A nanobody against a Bacteroidota RNA methyltransferase

Our starting design is a nanobody that sits on an RNA methyltransferase from Bacteroidota mainly through its CDR3 loop, with support from CDR1 and CDR2. Every structure and outcome here is a computer prediction, with nothing measured at the bench.

The target sequence is: MAYDHLLASRIGNLLTLKNVDFTEKDMMGGRIFQVDGKMLCGIHLDKRYGDHLLMARVGEVAYPQALAMDVCLPMDFTGRPMKGYVFVTPAGFVDDDSLGYWLDQCLVFNPLAKASKK

The starting nanobody is: QVQLAETGGGLVQPGGARTLSCAASESILDIAFMGWYRQAPGKPRELVAEISASGDTTYGDSLKGRFTISRDNAANTVNLQMNNLAPEDTALYYCNAETADPDGLYEYWGQGTQVTVSS

Residues are numbered sequentially along each chain, without an antibody numbering scheme. In CDR3, the binder's L105 nestles among the target's M27, M28, I32 and M39, while its E98 lies against M27 and M28 and hydrogen bonds to the M28 backbone. The backbone of the binder's P102 hydrogen bonds to target R57 and Y85, and the binder's D103 and E107 form salt bridges with target K114 and K25. In CDR1, F33 rests on target M28 and F77, and CDR2 reaches target K47 and T78. Each candidate is made from, and compared with, the best design so far, which we call the parent sequence.

We begin with I31Y in CDR1, which ranks lower than the parent sequence. The isoleucine only grazes target T78 and R80. The tyrosine variant cannot be placed reliably on the target, so we have no new contacts to explain the loss.

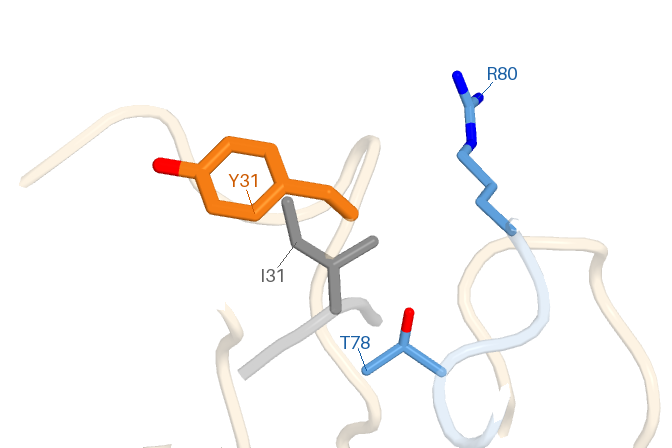
I31Y beside target T78 and R80, with the old side chain in gray, the new one in orange and the target's residues in blue. Each close-up shows one of several predicted models, with close polar atoms joined by dashes; the description keeps to bonds found in a majority of the models.

The next candidate combines F33D, D101L and Y108N, and it comes out behind. In the parent sequence, F33 covers target M28 and F77, D101 brushes target M82 and Y85, and Y108 leans on target K118. An aspartate seems a poor partner for methionine and phenylalanine, but the new pose is uncertain and any of the three substitutions could be responsible.

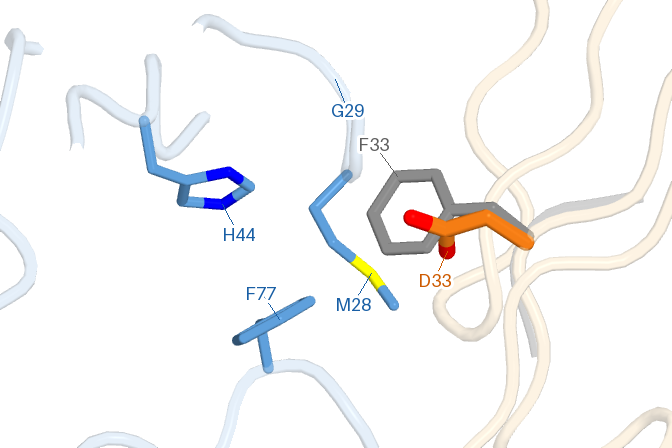
F33D overlaid on the parent's pose, with target M28, G29, H44 and F77.

Y106P, on its own, ranks lower. The tyrosine lies against target K118, and no trustworthy pose emerges with proline. Proline both removes the aromatic ring and restricts the backbone, which may disturb CDR3 right beside the binder's L105.

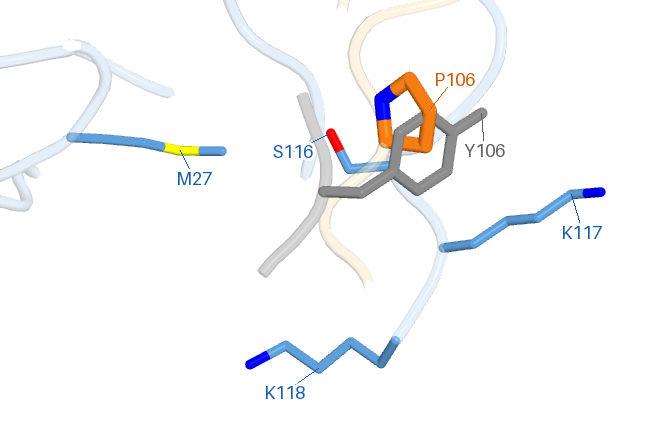
Y106P with target M27, S116, K117 and K118.

Taken together, D30E, G104N and Y108W fall behind in the prediction. Beforehand, D30 is in faint contact with target T78, as is G104 with target R57, Y85 and S116, while Y108 meets target K118. All three residues grow, so crowding is possible, but without a dependable pose we cannot locate it.

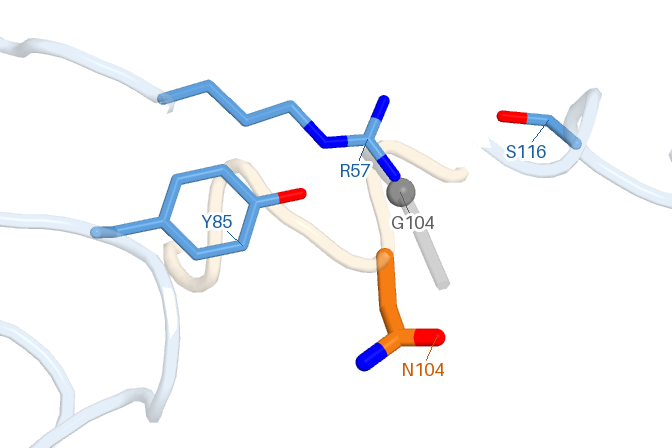
G104N laid onto the parent's pose, near target R57, Y85 and S116.

Now consider F33Y with D101M and G104Y, a candidate that ranks below its parent. It adds a hydroxyl to the ring facing target M28 and F77, and puts larger side chains at two CDR3 positions that only skim target Y85. Its placement is unresolved, and the three effects cannot be separated.

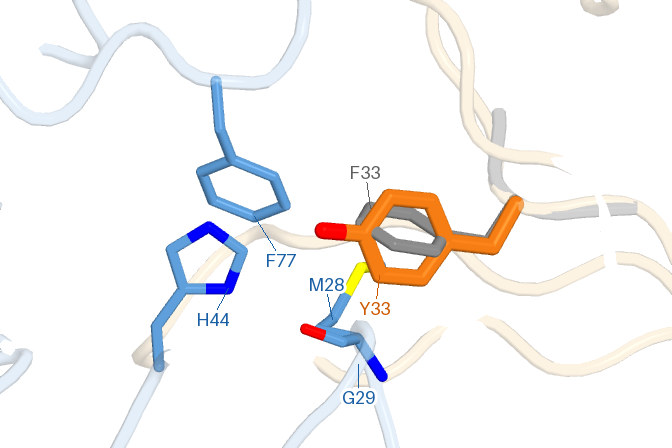
F33Y superimposed on the parent's pose, among target M28, G29, H44 and F77.

With D101V, D103R and E107M, the design comes out behind. Three acidic side chains leave CDR3, including the partners of target K114 and K25, and one becomes positive. Losing that charge pairing is a plausible cause, although there is no reliable new pose to confirm it.

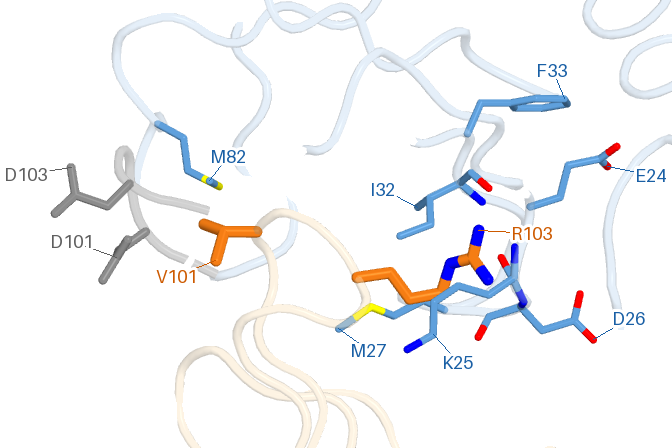
D103R and D101V on the parent's pose, with target residues including K25, D26, M27, I32 and M82.

The single substitution G104K also ranks lower. The glycine sits lightly against target R57, Y85 and S116, and where the lysine variant would settle is unclear. A long, positive side chain may be unwelcome near an arginine, or the loop may need glycine's backbone freedom.

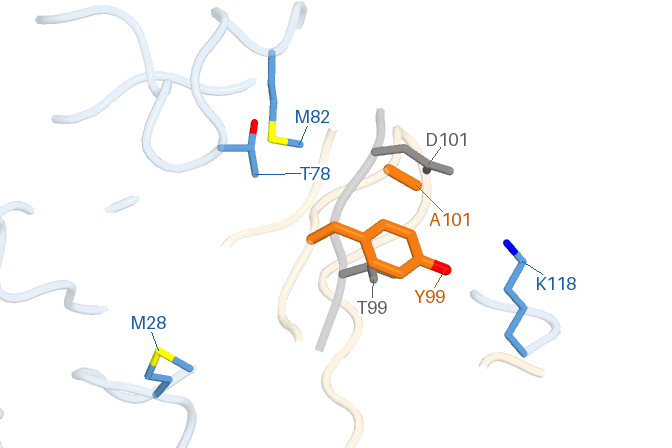
G104K with target R57, Y85, A115 and S116.

Next is E98M, which comes out ahead. The glutamate touches target M27 and M28 and hydrogen bonds to the M28 backbone. Methionine gives up that bond, keeps both neighbors and reaches target F77 as well. The pose shifts too, bringing the binder's A32 onto target F77, its N96 onto target M28, and its T58 into a hydrogen bond with target K47. A flexible, nonpolar side chain plausibly suits this greasy patch, though the gain may owe as much to the shift. This candidate becomes the parent sequence.

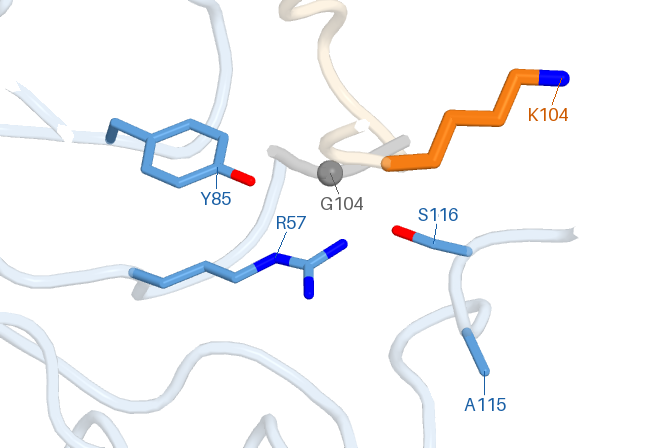
E98M with target D26, M27, M28 and F77.

On that background, Y106L ranks far lower. The tyrosine now rests on target S116, whereas the leucine variant finds no convincing position. Since proline also lost here, the aromatic ring or its hydroxyl may supply something that neither replacement offers.

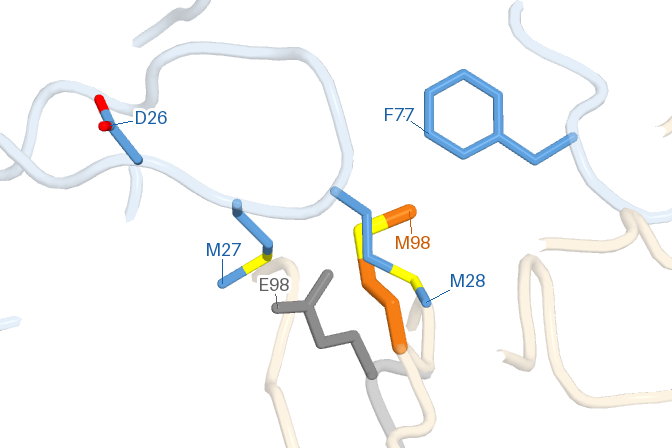
Y106L beside target M27, S116 and K118.

D101Y comes out behind the parent sequence. The aspartate makes only glancing contact with target M82 and Y85, while the tyrosine lies against target K118. Elsewhere, the binder's A53 swaps its packing on target T78 for a backbone hydrogen bond, and its E107 gains a bond to the target's M28 backbone. However, the binder's A32 comes off target F77 and its F33 comes off target H44. The lost CDR1 packing may outweigh the gains.

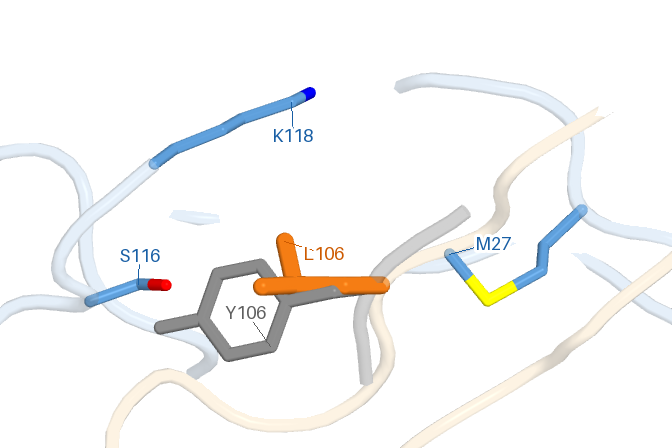
D101Y with target K118.

A candidate carrying I31T, T58S and G104S lands far behind. In the parent, I31 just reaches target T78, T58 hydrogen bonds to target K47, and the G104 backbone hydrogen bonds to target Y85. The new pose is too uncertain to read. Every replacement of this glycine has been in a losing candidate, which makes it a suspect, but its effect is not isolated here.

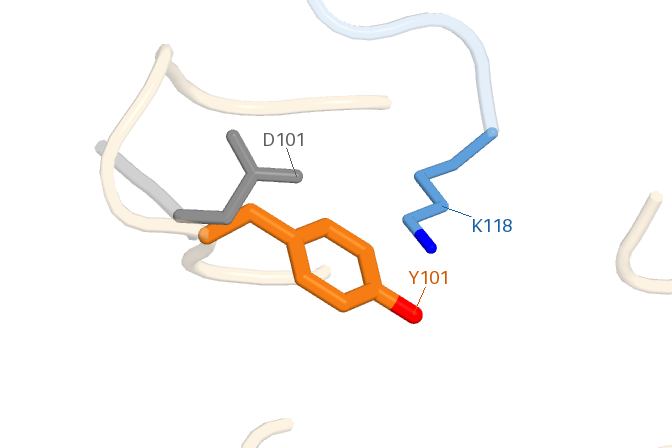
D101Y with target K118.



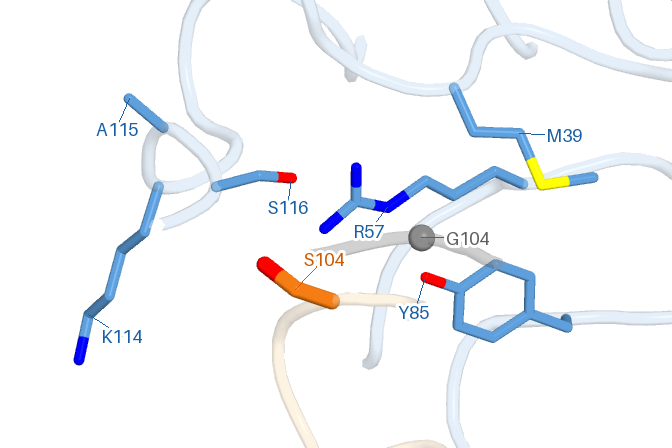
G104S among target M39, R57, Y85, K114, A115 and S116.

Back in CDR1, D30R ranks higher. The aspartate hardly meets target T78, and the arginine ends up close to target R80. Like charges should repel, so that contact does not explain the result. Elsewhere, the binder's E50 gains packing on target M28 and its D56 on target K47, while its L105 loses contact with target F77, so the benefit may be indirect. D30R joins E98M in the parent sequence.

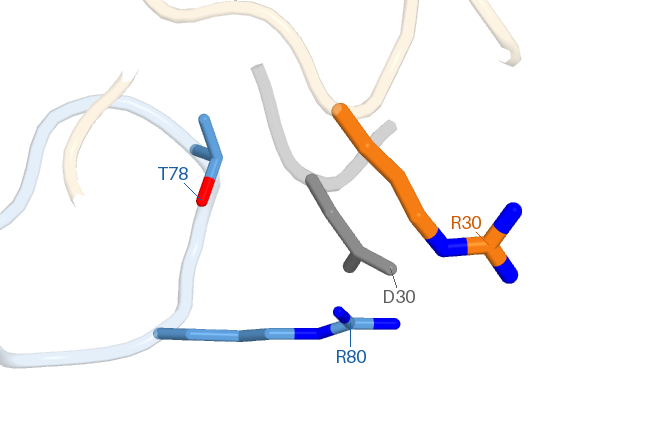
D30R with target T78 and R80.

R30Y, F33Y and M98E arrive together, and the candidate comes out ahead. Y30 lies against target R80, replacing the like-charge pairing with a ring, a common partner for arginine. Y33 keeps the phenylalanine's contacts with target M28, H44 and F77 and adds G29. The restored E98 lets go of target F77 and recovers its hydrogen bond to the M28 backbone.

Around target M28, the binder's A32, A100 and L105 gain contact as its E50 and N96 lose it, and L105 also leaves target M55. Better packing by CDR1 is a reasonable reading, but no single substitution can take the credit. All three pass into the parent sequence.

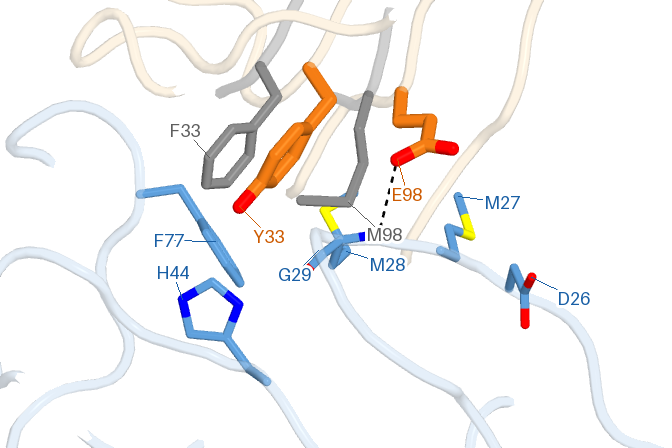
F33Y and M98E with target D26, M27, M28, G29, H44 and F77.

Y33I ranks far below this parent. Where the tyrosine spans target M28, G29, H44 and F77, isoleucine holds only M28, and the binder's L105 also loses target I32. Being hydrophobic is apparently insufficient here without the reach and flat face of a ring.

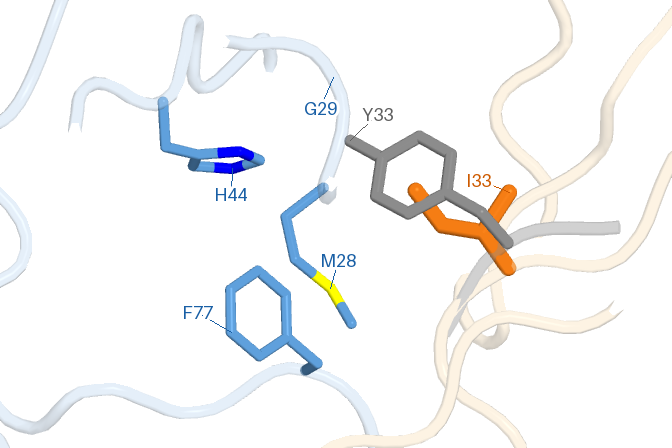
Y33I with target M28, G29, H44 and F77.

The combination of A32V, E98Y and L105Q comes out far behind. All three original residues touch target M28, with A32 also on target F77 and L105 among target M27, I32 and M39. No credible pose results. A polar glutamine in that nonpolar cluster could be costly, as could the added bulk at the other two positions.

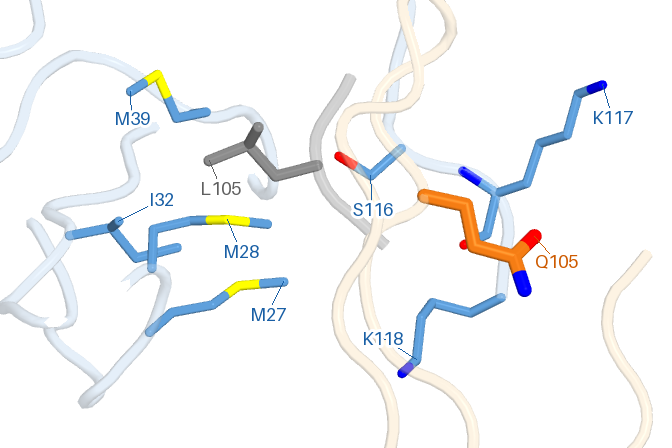
L105Q placed on the parent's pose, with target residues including M27, M28, I32 and M39.

With Y33Q, the design ranks far lower. The tyrosine's broad contact with target M28, G29, H44 and F77 dwindles to a light touch on M28 and G29, and the binder's A100 slips off target M28. A polar replacement thus loses just as an aliphatic one does, which suggests that the ring is what matters.

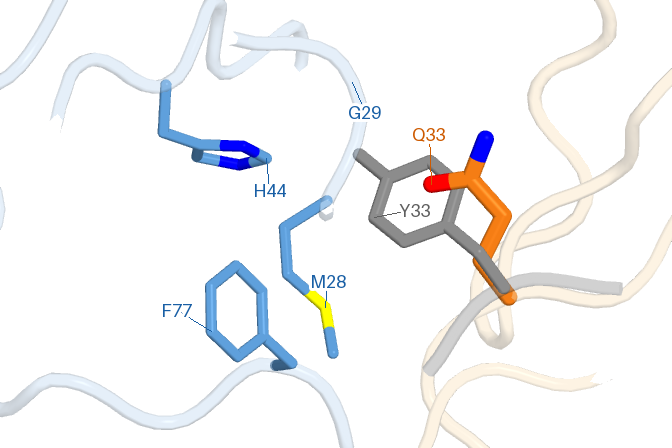
Y33Q with target M28, G29, H44 and F77.

The best design overall is the candidate made by R30Y, F33Y and M98E. Because position 98 returns to glutamate, it differs from the start only by D30Y and F33Y. It ranks far higher than the starting design, and its interface is predicted with confidence.

Its sequence is: QVQLAETGGGLVQPGGARTLSCAASESILYIAYMGWYRQAPGKPRELVAEISASGDTTYGDSLKGRFTISRDNAANTVNLQMNNLAPEDTALYYCNAETADPDGLYEYWGQGTQVTVSS

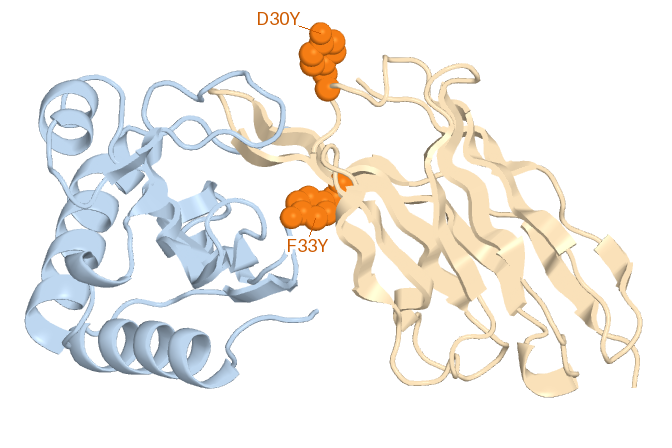
The whole final complex, with the target in pale blue, the binder in pale orange and the side chains that differ from the start as orange spheres.

So what does this target want from a binder? The predictions favor close packing around its M27, M28 and F77. On the binder, that means an aromatic ring at position 33, a small alanine at 32 and 100 in the best design, and a nonpolar leucine at 105 reaching target I32 and M39. Position 98 accommodates glutamate or methionine, depending on its surroundings, and a tyrosine at 30 provides a partner for target R80. In CDR3, the favored design keeps P102 and G104, whose backbones bond to target Y85, along with Y106 against target S116 and K117, and the acidic E107 opposite target K25.

The predictions argue most strongly against taking the ring from binder position 33 or 106. They also disfavor tyrosine at 31 or 101 and lysine at 104. Stripping the acidic residues from CDR3 or making position 105 polar looks unpromising too, though that evidence comes only from combined substitutions.